# A two-helix minibinder against a SpoIIAA-like protein

An arginine, long-armed and positively charged, stood on a helix at one end of the binding site, offering both a charge to pair with and a hydrocarbon stem to lean against. It belonged to the target, a SpoIIAA-like protein from Gammaproteobacteria. The binder had 66 residues, forming two helices joined by a loop. All structures and binding effects described here, however plausible, were computed and not measured.

Target sequence: MLFPNLGQFSLTVSNNILEVYVTGAWDLAMANLLVDEMLPISEEFNNVHWAAIIDCRRWVLSTPESQVKVREGIARNIEKGLRRAAYVVDTNHIKHVQLERTNPQLTDSSPTLQAYERQYFSSYLEALKWLQSEGYTP

Starting binder: MSEREELIEMVKRAIRRVEKVKEEHEKFFEENPDDPEYPKEEQEETIEYFEKHIEILKEELRELEQ

The predicted pose of the binder on its target:
């Protein structure tokens, strides 16, 4: 509880899974940093489909502008091969609302968007098990 | 040595950071009072979440400082 209420993130690629840890309260500046750092990581997957496991248990919340910016970044990652996102998050209702708003909306029949799926888990192990059942391994 | 003092400073920075992001939400809601993506109930839930989180941090700070 004492530690990571500062807004920050860490990104680690293991095989075809991107591990993301998100902490603290987020503003637009932090969202911009995340989106910029994702550019070379998305190229690292080299047209292979990949997944992300995002641990949000120490994330506080994000400003509306930060949510929109990350949503745009996720849409670009989907175009670059992101297919599964496993969120590890507590059951807090407003955190779930913000995460839903932070993801692209499936409002049409885009084949790439239809191939993308996100799910929410209360434990890291359950999230990883789901990604493994979908064919992604660390 | 200064491990306790480092924890105190970290908690103080965390409180300031969370307060700043809460204020940015308040400003956004004030400037966009009828935004259909942010119903009043969710605006209230958001602010309440920040207030509860800040109170938890302040309680931890008091424990560290006693």
């Amino acid at each position: 509880m004492l530690f990571p209420n500062l807004g920050q993130f860490s990104l680690t690629v293991s095989n075809n899974i991107l591990e993301v840890y998100v902490t603290g309260a987020w503003d637009l500046a932090m969202a911009n940093l995340l989106v910029d750092e994702m550019l070379p990581i998305s190229e690292e997957f080299n047209n292979v489909h990949w997944a992300a496991i995002i641990d949000c248990r120490r994330w506080v919340l994000s400003t509306p502008e930060s949510q929109v910016k990350v949503r745009e970044g996720i849409a670009r990652n989907i175009e670059k091969g992101l297919r599964r996102a496993a969120y590890v998050v507590d059951t807090n209702h407003i955190k779930h609302v913000q995460l839903e708003r932070t993801n692209p909306q499936l409002t049409d029949s885009s084949p790439t968007l239809q191939a993308y799926e996100r799910q929410y888990f209360s434990s890291y192990l359950e999230a990883l098990k789901w990604l493994q059942s979908e064919g992604y391994t660390p | 040595m200064s491990e306790r003092e480092e924890l105190i400073e970290m908690v103080k920075r965390a409180i300031r950071r969370v307060e700043k992001v809460k204020e940015e939400h308040e400003k956004f809601f004030e400037e966009n009072p009828d935004d259909p993506e942010y119903p009043k109930e969710e605006q209230e839930e958001t602010i309440e979440y920040f207030e509860k989180h800040i109170e938890i941090l302040k309680e931890e700070l008091r424990e560290l400082e006693q």

At the start, the binder's loop lay against that arginine, target R101, and against target P64. Helix 1 ran past target F3, N5 and L6, then A25 to D27, and on to S62. Helix 2 covered target V60, L61 and I94. At each step, a script made substitutions in the running best, and the variant was ranked against it for predicted binding.

## Helix 1 and the connecting loop

Step 1, V11W/V18L, ranked about level with the starting design. Both positions lay on helix 1, where the valines had made little or no contact. The tryptophan reached target L2, F3 and P4, and the leucine met target V60, while binder H53 lost its packing against target N5. The added hydrophobic contact brought no net benefit, and neither substitution was kept.

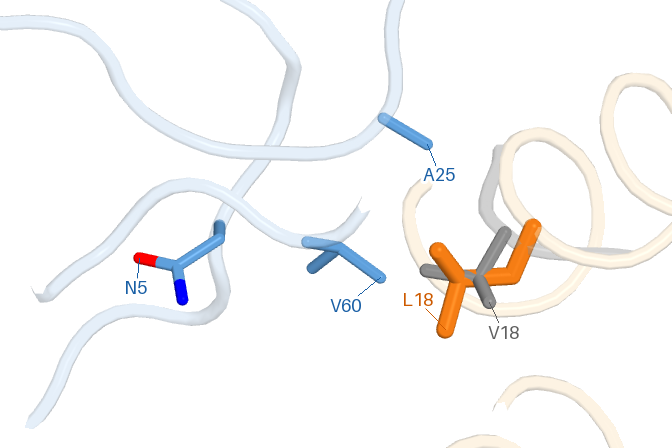
V18L with target N5, A25 and V60; in the close-ups, the old side chain is gray, the new one orange and the target's residues blue. The close-ups each come from a single predicted structure, whose polar contacts are dashed; the discussion ignores those that don't recur across predictions.

Step 2 introduced K20R/Y38H and left the ranking essentially unchanged. On helix 1, arginine formed the same salt bridge to target D27 as lysine had. In the loop, histidine rested against target P64 and R101, as tyrosine had. A positive charge had replaced a positive charge and a ring had replaced a ring, which probably explained the tolerance. The starting design stayed in place.

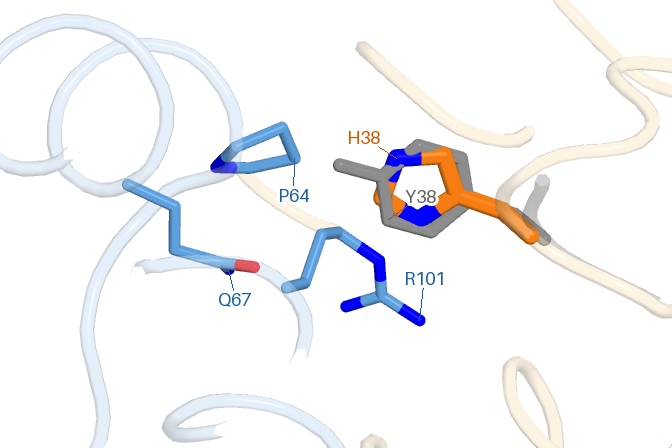
Y38H with target P64, Q67 and R101.

With A14T/H25N, step 3 ranked better and became the running best. On helix 1, threonine added target P4 to the alanine's contact with target N5. Asparagine kept the histidine's hydrogen bond to the backbone of target S62 but gave up its packing against target S62, T63 and P64. A compact amide may have supplied that bond with less crowding, although the step did not separate the two substitutions.

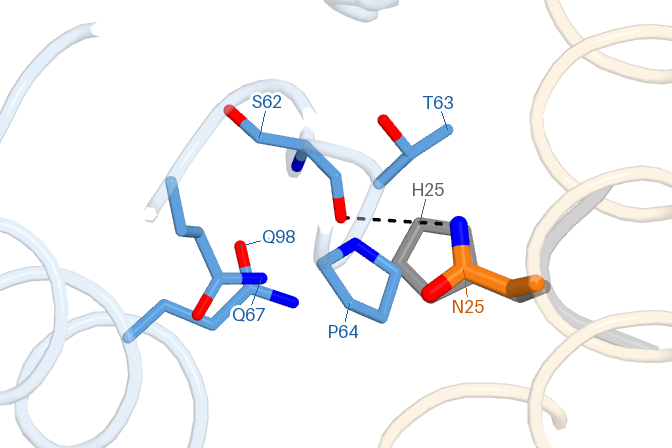
H25N with target S62, T63, P64, Q67 and Q98.

## Helix 2 and the patch around target L61

Step 4, M10L/Y38F/Y49I, ranked worse and was discarded. On helix 2, Y49 had spanned target V60, L61, N92, I94 and K95, whereas isoleucine reached only L61 and I94. F38 kept the loop's contacts, L10 on helix 1 only grazed target F3, and binder N25 lost its hydrogen bond. The shrunken footprint at position 49 was a plausible cause, since a short, branched side chain cannot cover as much surface as a ring.

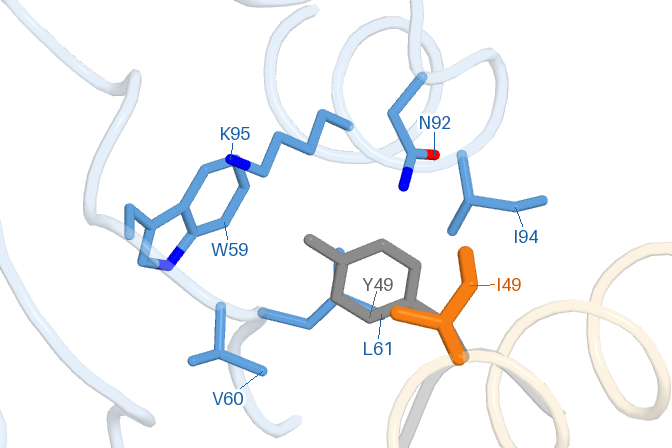
Y49I with target W59, V60, L61, N92, I94 and K95.

R17K/Y49F followed in step 5, ranked much the same as the running best, and was not kept. Phenylalanine retained all the tyrosine's partners, suggesting that the hydroxyl was dispensable. On helix 1, lysine preserved the salt bridge to target D27 and leaned on target L6, but lacked the arginine's hydrogen bonds to the backbone of target L6 and A25.

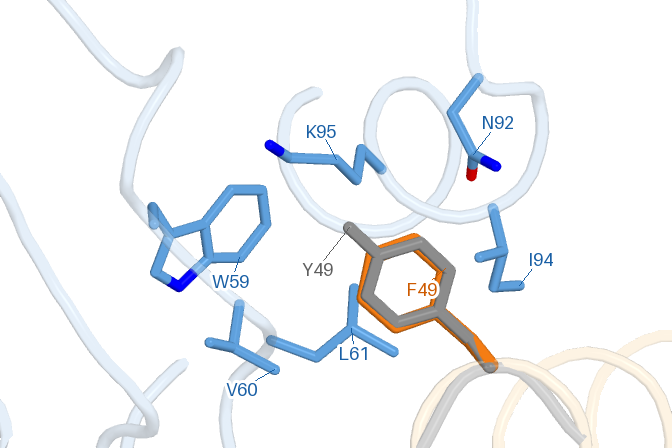
Y49F with target W59, V60, L61, N92, I94 and K95.

The variant from step 6, Y49V/F50L, ranked far worse. Valine touched only target L61 and I94, and the neighboring leucine held target L61 but no longer reached V60. Binder V21 also lost contact with target W26. Removing both rings probably left the hydrophobic patch poorly covered, and the running best retained them.

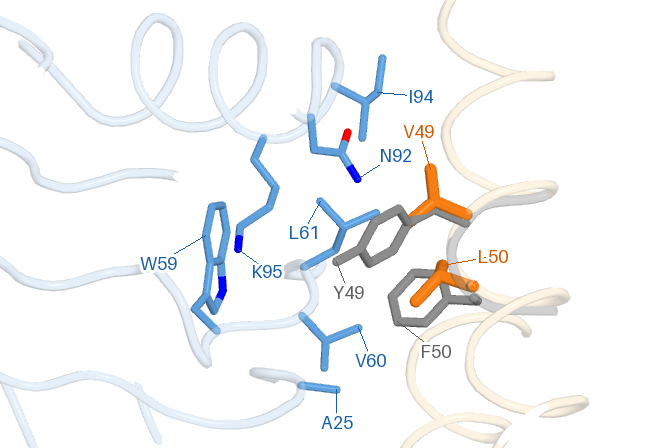
Y49V/F50L with target V60, L61, N92, I94 and K95.

Step 7 combined T14A/Y38F/Y49I and ranked worse, so it was dropped. A14 merely brushed target L6, and F38 stayed against target P64 and R101. As in step 4, I49 was confined to target L61 and I94, and binder N25 lost its hydrogen bond. The repetition cast suspicion on Y49I, though Y38F had been present both times.

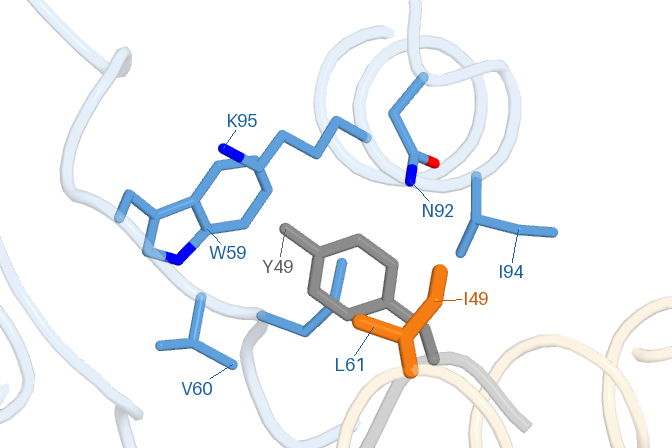
Y49I with target W59, V60, L61, N92, I94 and K95.

In step 8, E45W/Y49F/E60Y ranked far worse and was rejected. All three lay on helix 2. E45 had hydrogen-bonded to target H93 while lying against target H93 and I94; tryptophan kept the packing but lost the bond. F49 preserved its contacts, and position 60 remained marginal, with the tyrosine skimming target M1 and F3. Since Y49F had been tolerated in step 5, replacing one or both glutamates with bulky rings was the likelier cause.

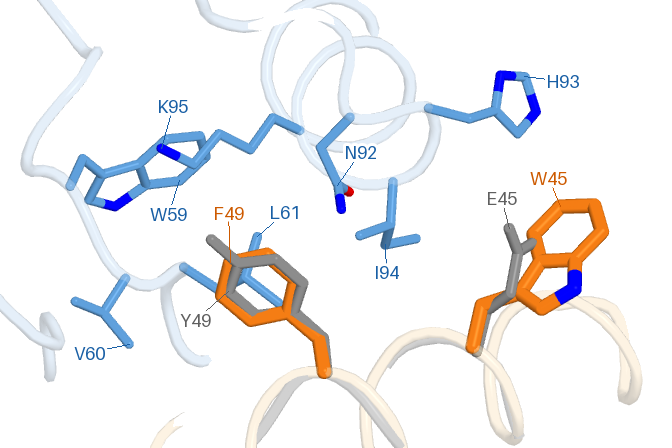
E45W/Y49F with target V60, L61, N92, H93, I94 and K95.

## Polar contacts with target S62, R101 and D27

N25K/E42D/F50I, in step 9, ranked far worse and was abandoned. Beforehand, N25 had bonded to the backbone of target S62, E42 on helix 2 had paired with target R101, and F50 had covered target V60 and L61. The variant could not be placed reliably on the target, so its contacts could offer no explanation. A longer, charged residue at 25, a shorter acid at 42 and a missing ring at 50 were all possible culprits.

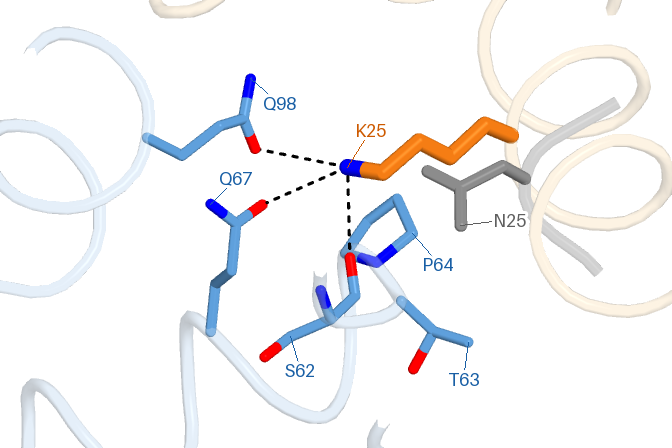
N25K with target S62, T63, P64, Q67 and Q98.

Step 10 tried E37D/P39A/E45V, which ranked far worse and was not retained. In the loop, E37's backbone hydrogen bond to target R101 gave way to a salt bridge and packing from D37. Position 39 remained out of contact, although losing proline may have loosened the loop, and binder Y38 left target P64. V45 scarcely reached target I94 and could not bond to target H93. That bond had also vanished in step 8, suggesting a role for E45 without isolating it.

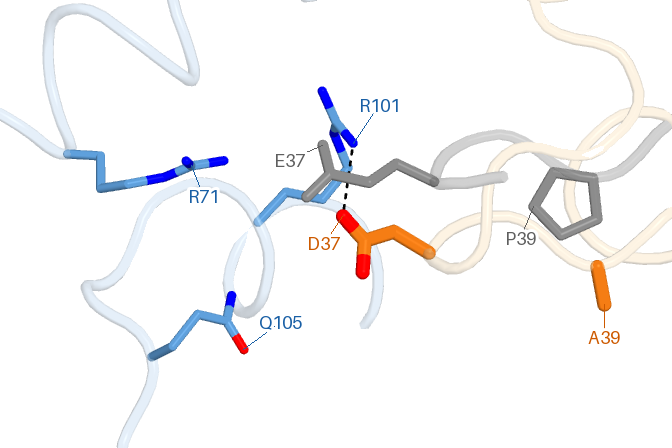
E37D/P39A with target R71, R101 and Q105.

At step 11, T14A/R17Q/Y38F ranked better, and all three were carried forward. The restored alanine touched target N5, and F38 kept target P64 and R101. Q17 gave up the arginine's salt bridge to target D27 and its backbone bonds, instead lying against target L6 and bonding to the backbone of target G7. A neutral amide may have sufficed because binder K20 already paired with target D27. The gain could not be assigned to one substitution, but sharing T14A/Y38F with step 7 strengthened the case against Y49I.

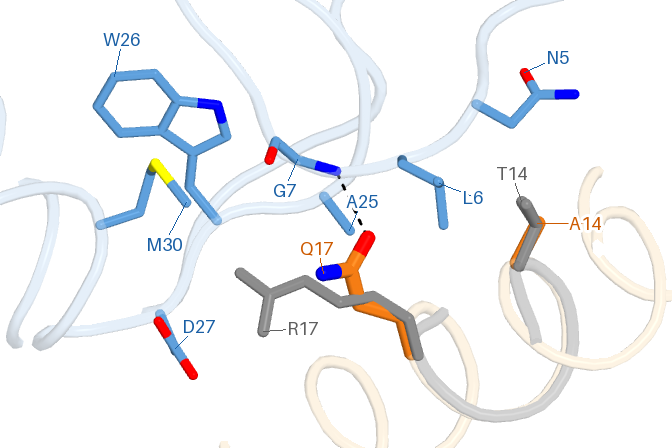
T14A/R17Q with target N5, L6, G7, A25, W26 and D27.

## Positions off the contact surface

Step 12, R16E/K27E, made no real difference to the ranking and was set aside. Neither helix 1 position held a lasting contact with the target, before or after. Their distance from the interface probably explained why two charge reversals mattered so little.

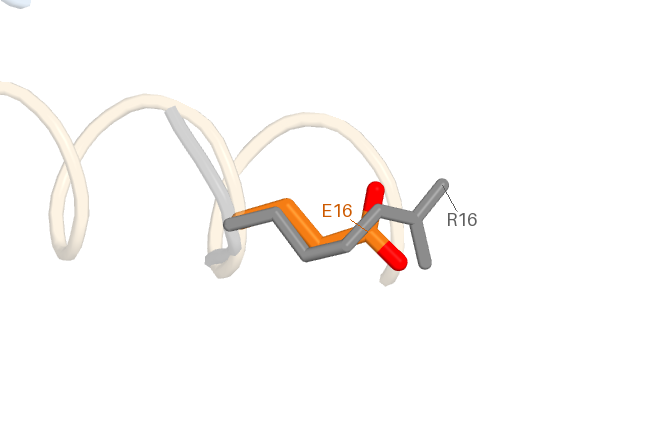
R16E, with no target residue close enough to be drawn.

V11T/Q43L ranked better in step 13 and became the running best. Neither T11 on helix 1 nor L43 on helix 2 consistently touched the target, and nor had their predecessors, so direct contacts did not explain the gain. Elsewhere, binder L7 met target F3, F38 reached target V68, and E42 shifted its packing from target V97 to I94. The substitutions may have subtly changed how the helices sat.

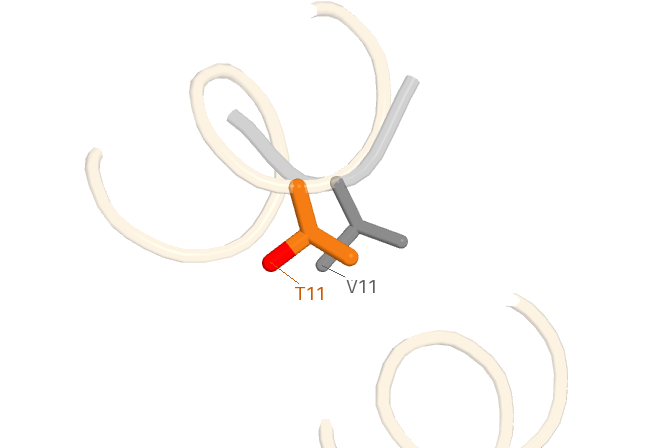
V11T, with no target residue close enough to be drawn.

## The edges of the hydrophobic contacts

Step 14 brought F28Y/H53R, which ranked roughly even and was not adopted. On helix 1, tyrosine lay against target P64 and E65 just as phenylalanine had. On helix 2, arginine took over the histidine's contact with target V60. The added hydroxyl and charge found no new partners, consistent with the flat result.

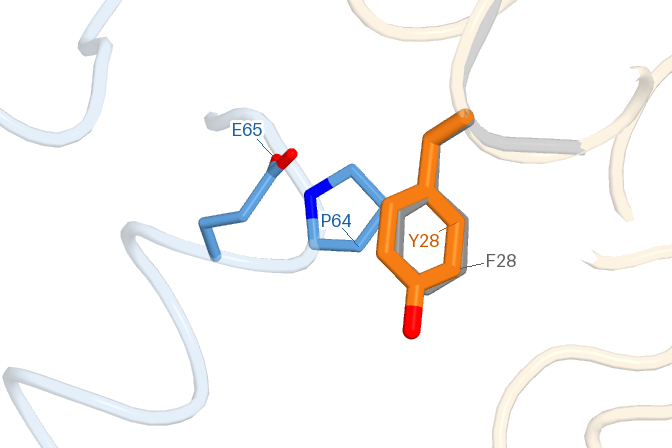
F28Y with target P64 and E65.

The ranking also held steady for M10L/F50L/H53Q in step 15, leaving the running best unchanged. L10 kept target F3 and Q53 kept target V60. L50 held target L61 but lost V60, while binder V21 gained target S62 and T63. With Y49 intact, the smaller residue at 50 appeared tolerable, pointing to Y49V, alone or combined with F50L, as the trouble in step 6.

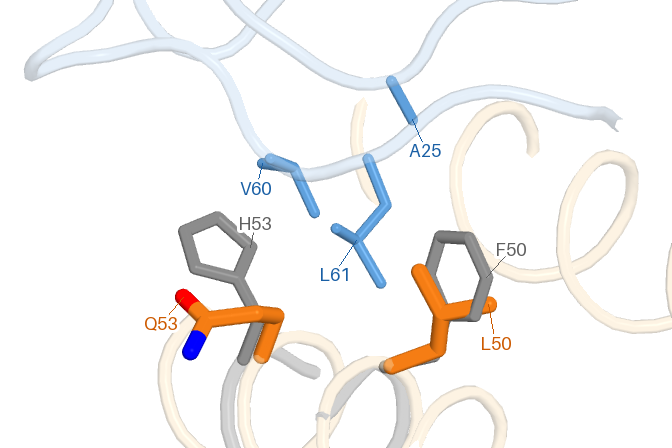
F50L/H53Q with target A25, V60 and L61.

Step 16, S2T/E6I/F50L, ranked about the same and was not carried forward. Position 2, at the binder's N-terminus, stayed clear of the target, while I6 on helix 1 made a new contact with target F3. L50 again touched only target L61. As in step 1, extra hydrophobic contact near the target's N-terminus came with no net improvement.

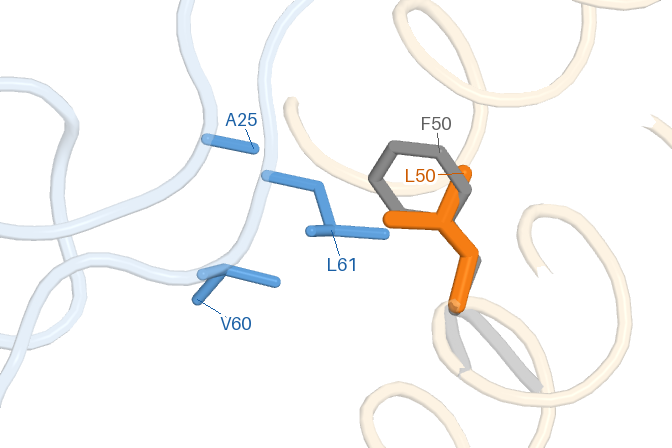
F50L with target A25, V60 and L61.

## The loop beside target R101

In step 17, E37P/F38L ranked worse and was discarded. Proline preserved the backbone hydrogen bond to target R101, but lost the glutamate's packing there and the salt bridge it had by then formed with target R71. Leucine touched target R101 without reaching P64 or V68 as phenylalanine had. Losing the charge, the ring or both probably loosened the loop's hold.

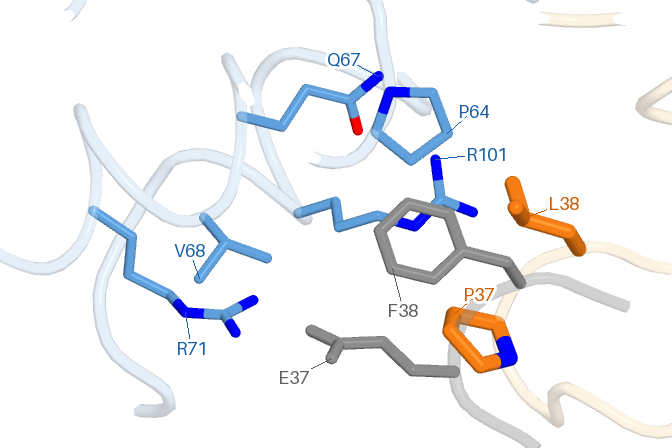
E37P/F38L with target P64, Q67, V68, R71 and R101.

F38Y/E60F, tried in step 18, ranked worse and was not kept. Tyrosine retained target P64 and R101 but lost V68, whose nonpolar surface may have suited a ring without a hydroxyl. F60 traded the glutamate's hydrogen bond to target N5 for contact with target F3. Binder A14 and L57 also lost target N5, and M10 lost target F3, so either substitution could have been responsible.

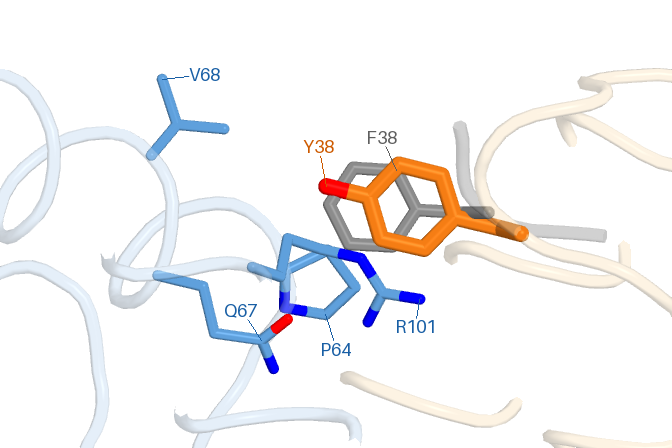
F38Y with target P64, Q67, V68 and R101.

## What the target wants from a binder

The best design overall came from step 13 and carried V11T/R17Q/H25N/Y38F/Q43L. It ranked far better than the start in predicted binding, and its interface was modelled with confidence.

Final binder: MSEREELIEMTKRAIRQVEKVKEENEKFFEENPDDPEFPKEELEETIEYFEKHIEILKEELRELEQ

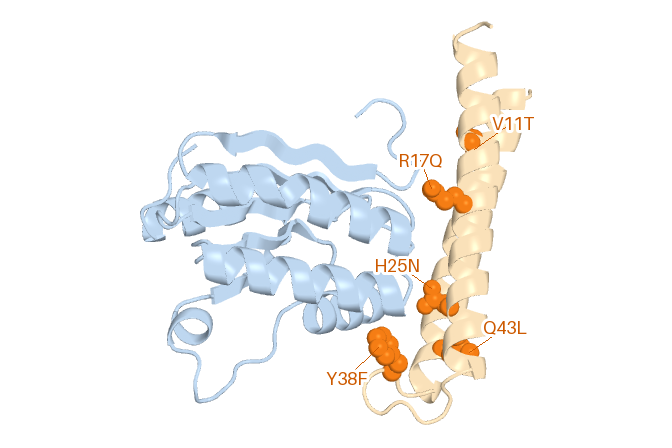
The whole final complex, with the target pale blue, the binder pale orange and the side chains that differ from the start as orange spheres.

The predictions favored an aromatic ring at binder position 49, tyrosine or phenylalanine, spanning target V60, L61, N92, I94 and K95. Beside it, position 50 accepted phenylalanine or leucine. They also favored a ring at 38, with phenylalanine fitting among target P64, V68 and R101.

Around these rings, the preferred design kept glutamates at 37, 42 and 45, facing target R71, R101 and H93 respectively. Helix 1 offered amides at 17 and 25 to the backbone of target G7 and S62, and a positive charge at 20 to target D27. These preferences were inferred from combined substitutions.

The changes to avoid, on the same predictions, were short, branched residues at 49, loss of the polar side chain at 45, replacement of E37 together with changes to its loop neighbors, and probably aromatic residues at 60. Adding hydrophobic contact around target F3 brought no predicted benefit in itself.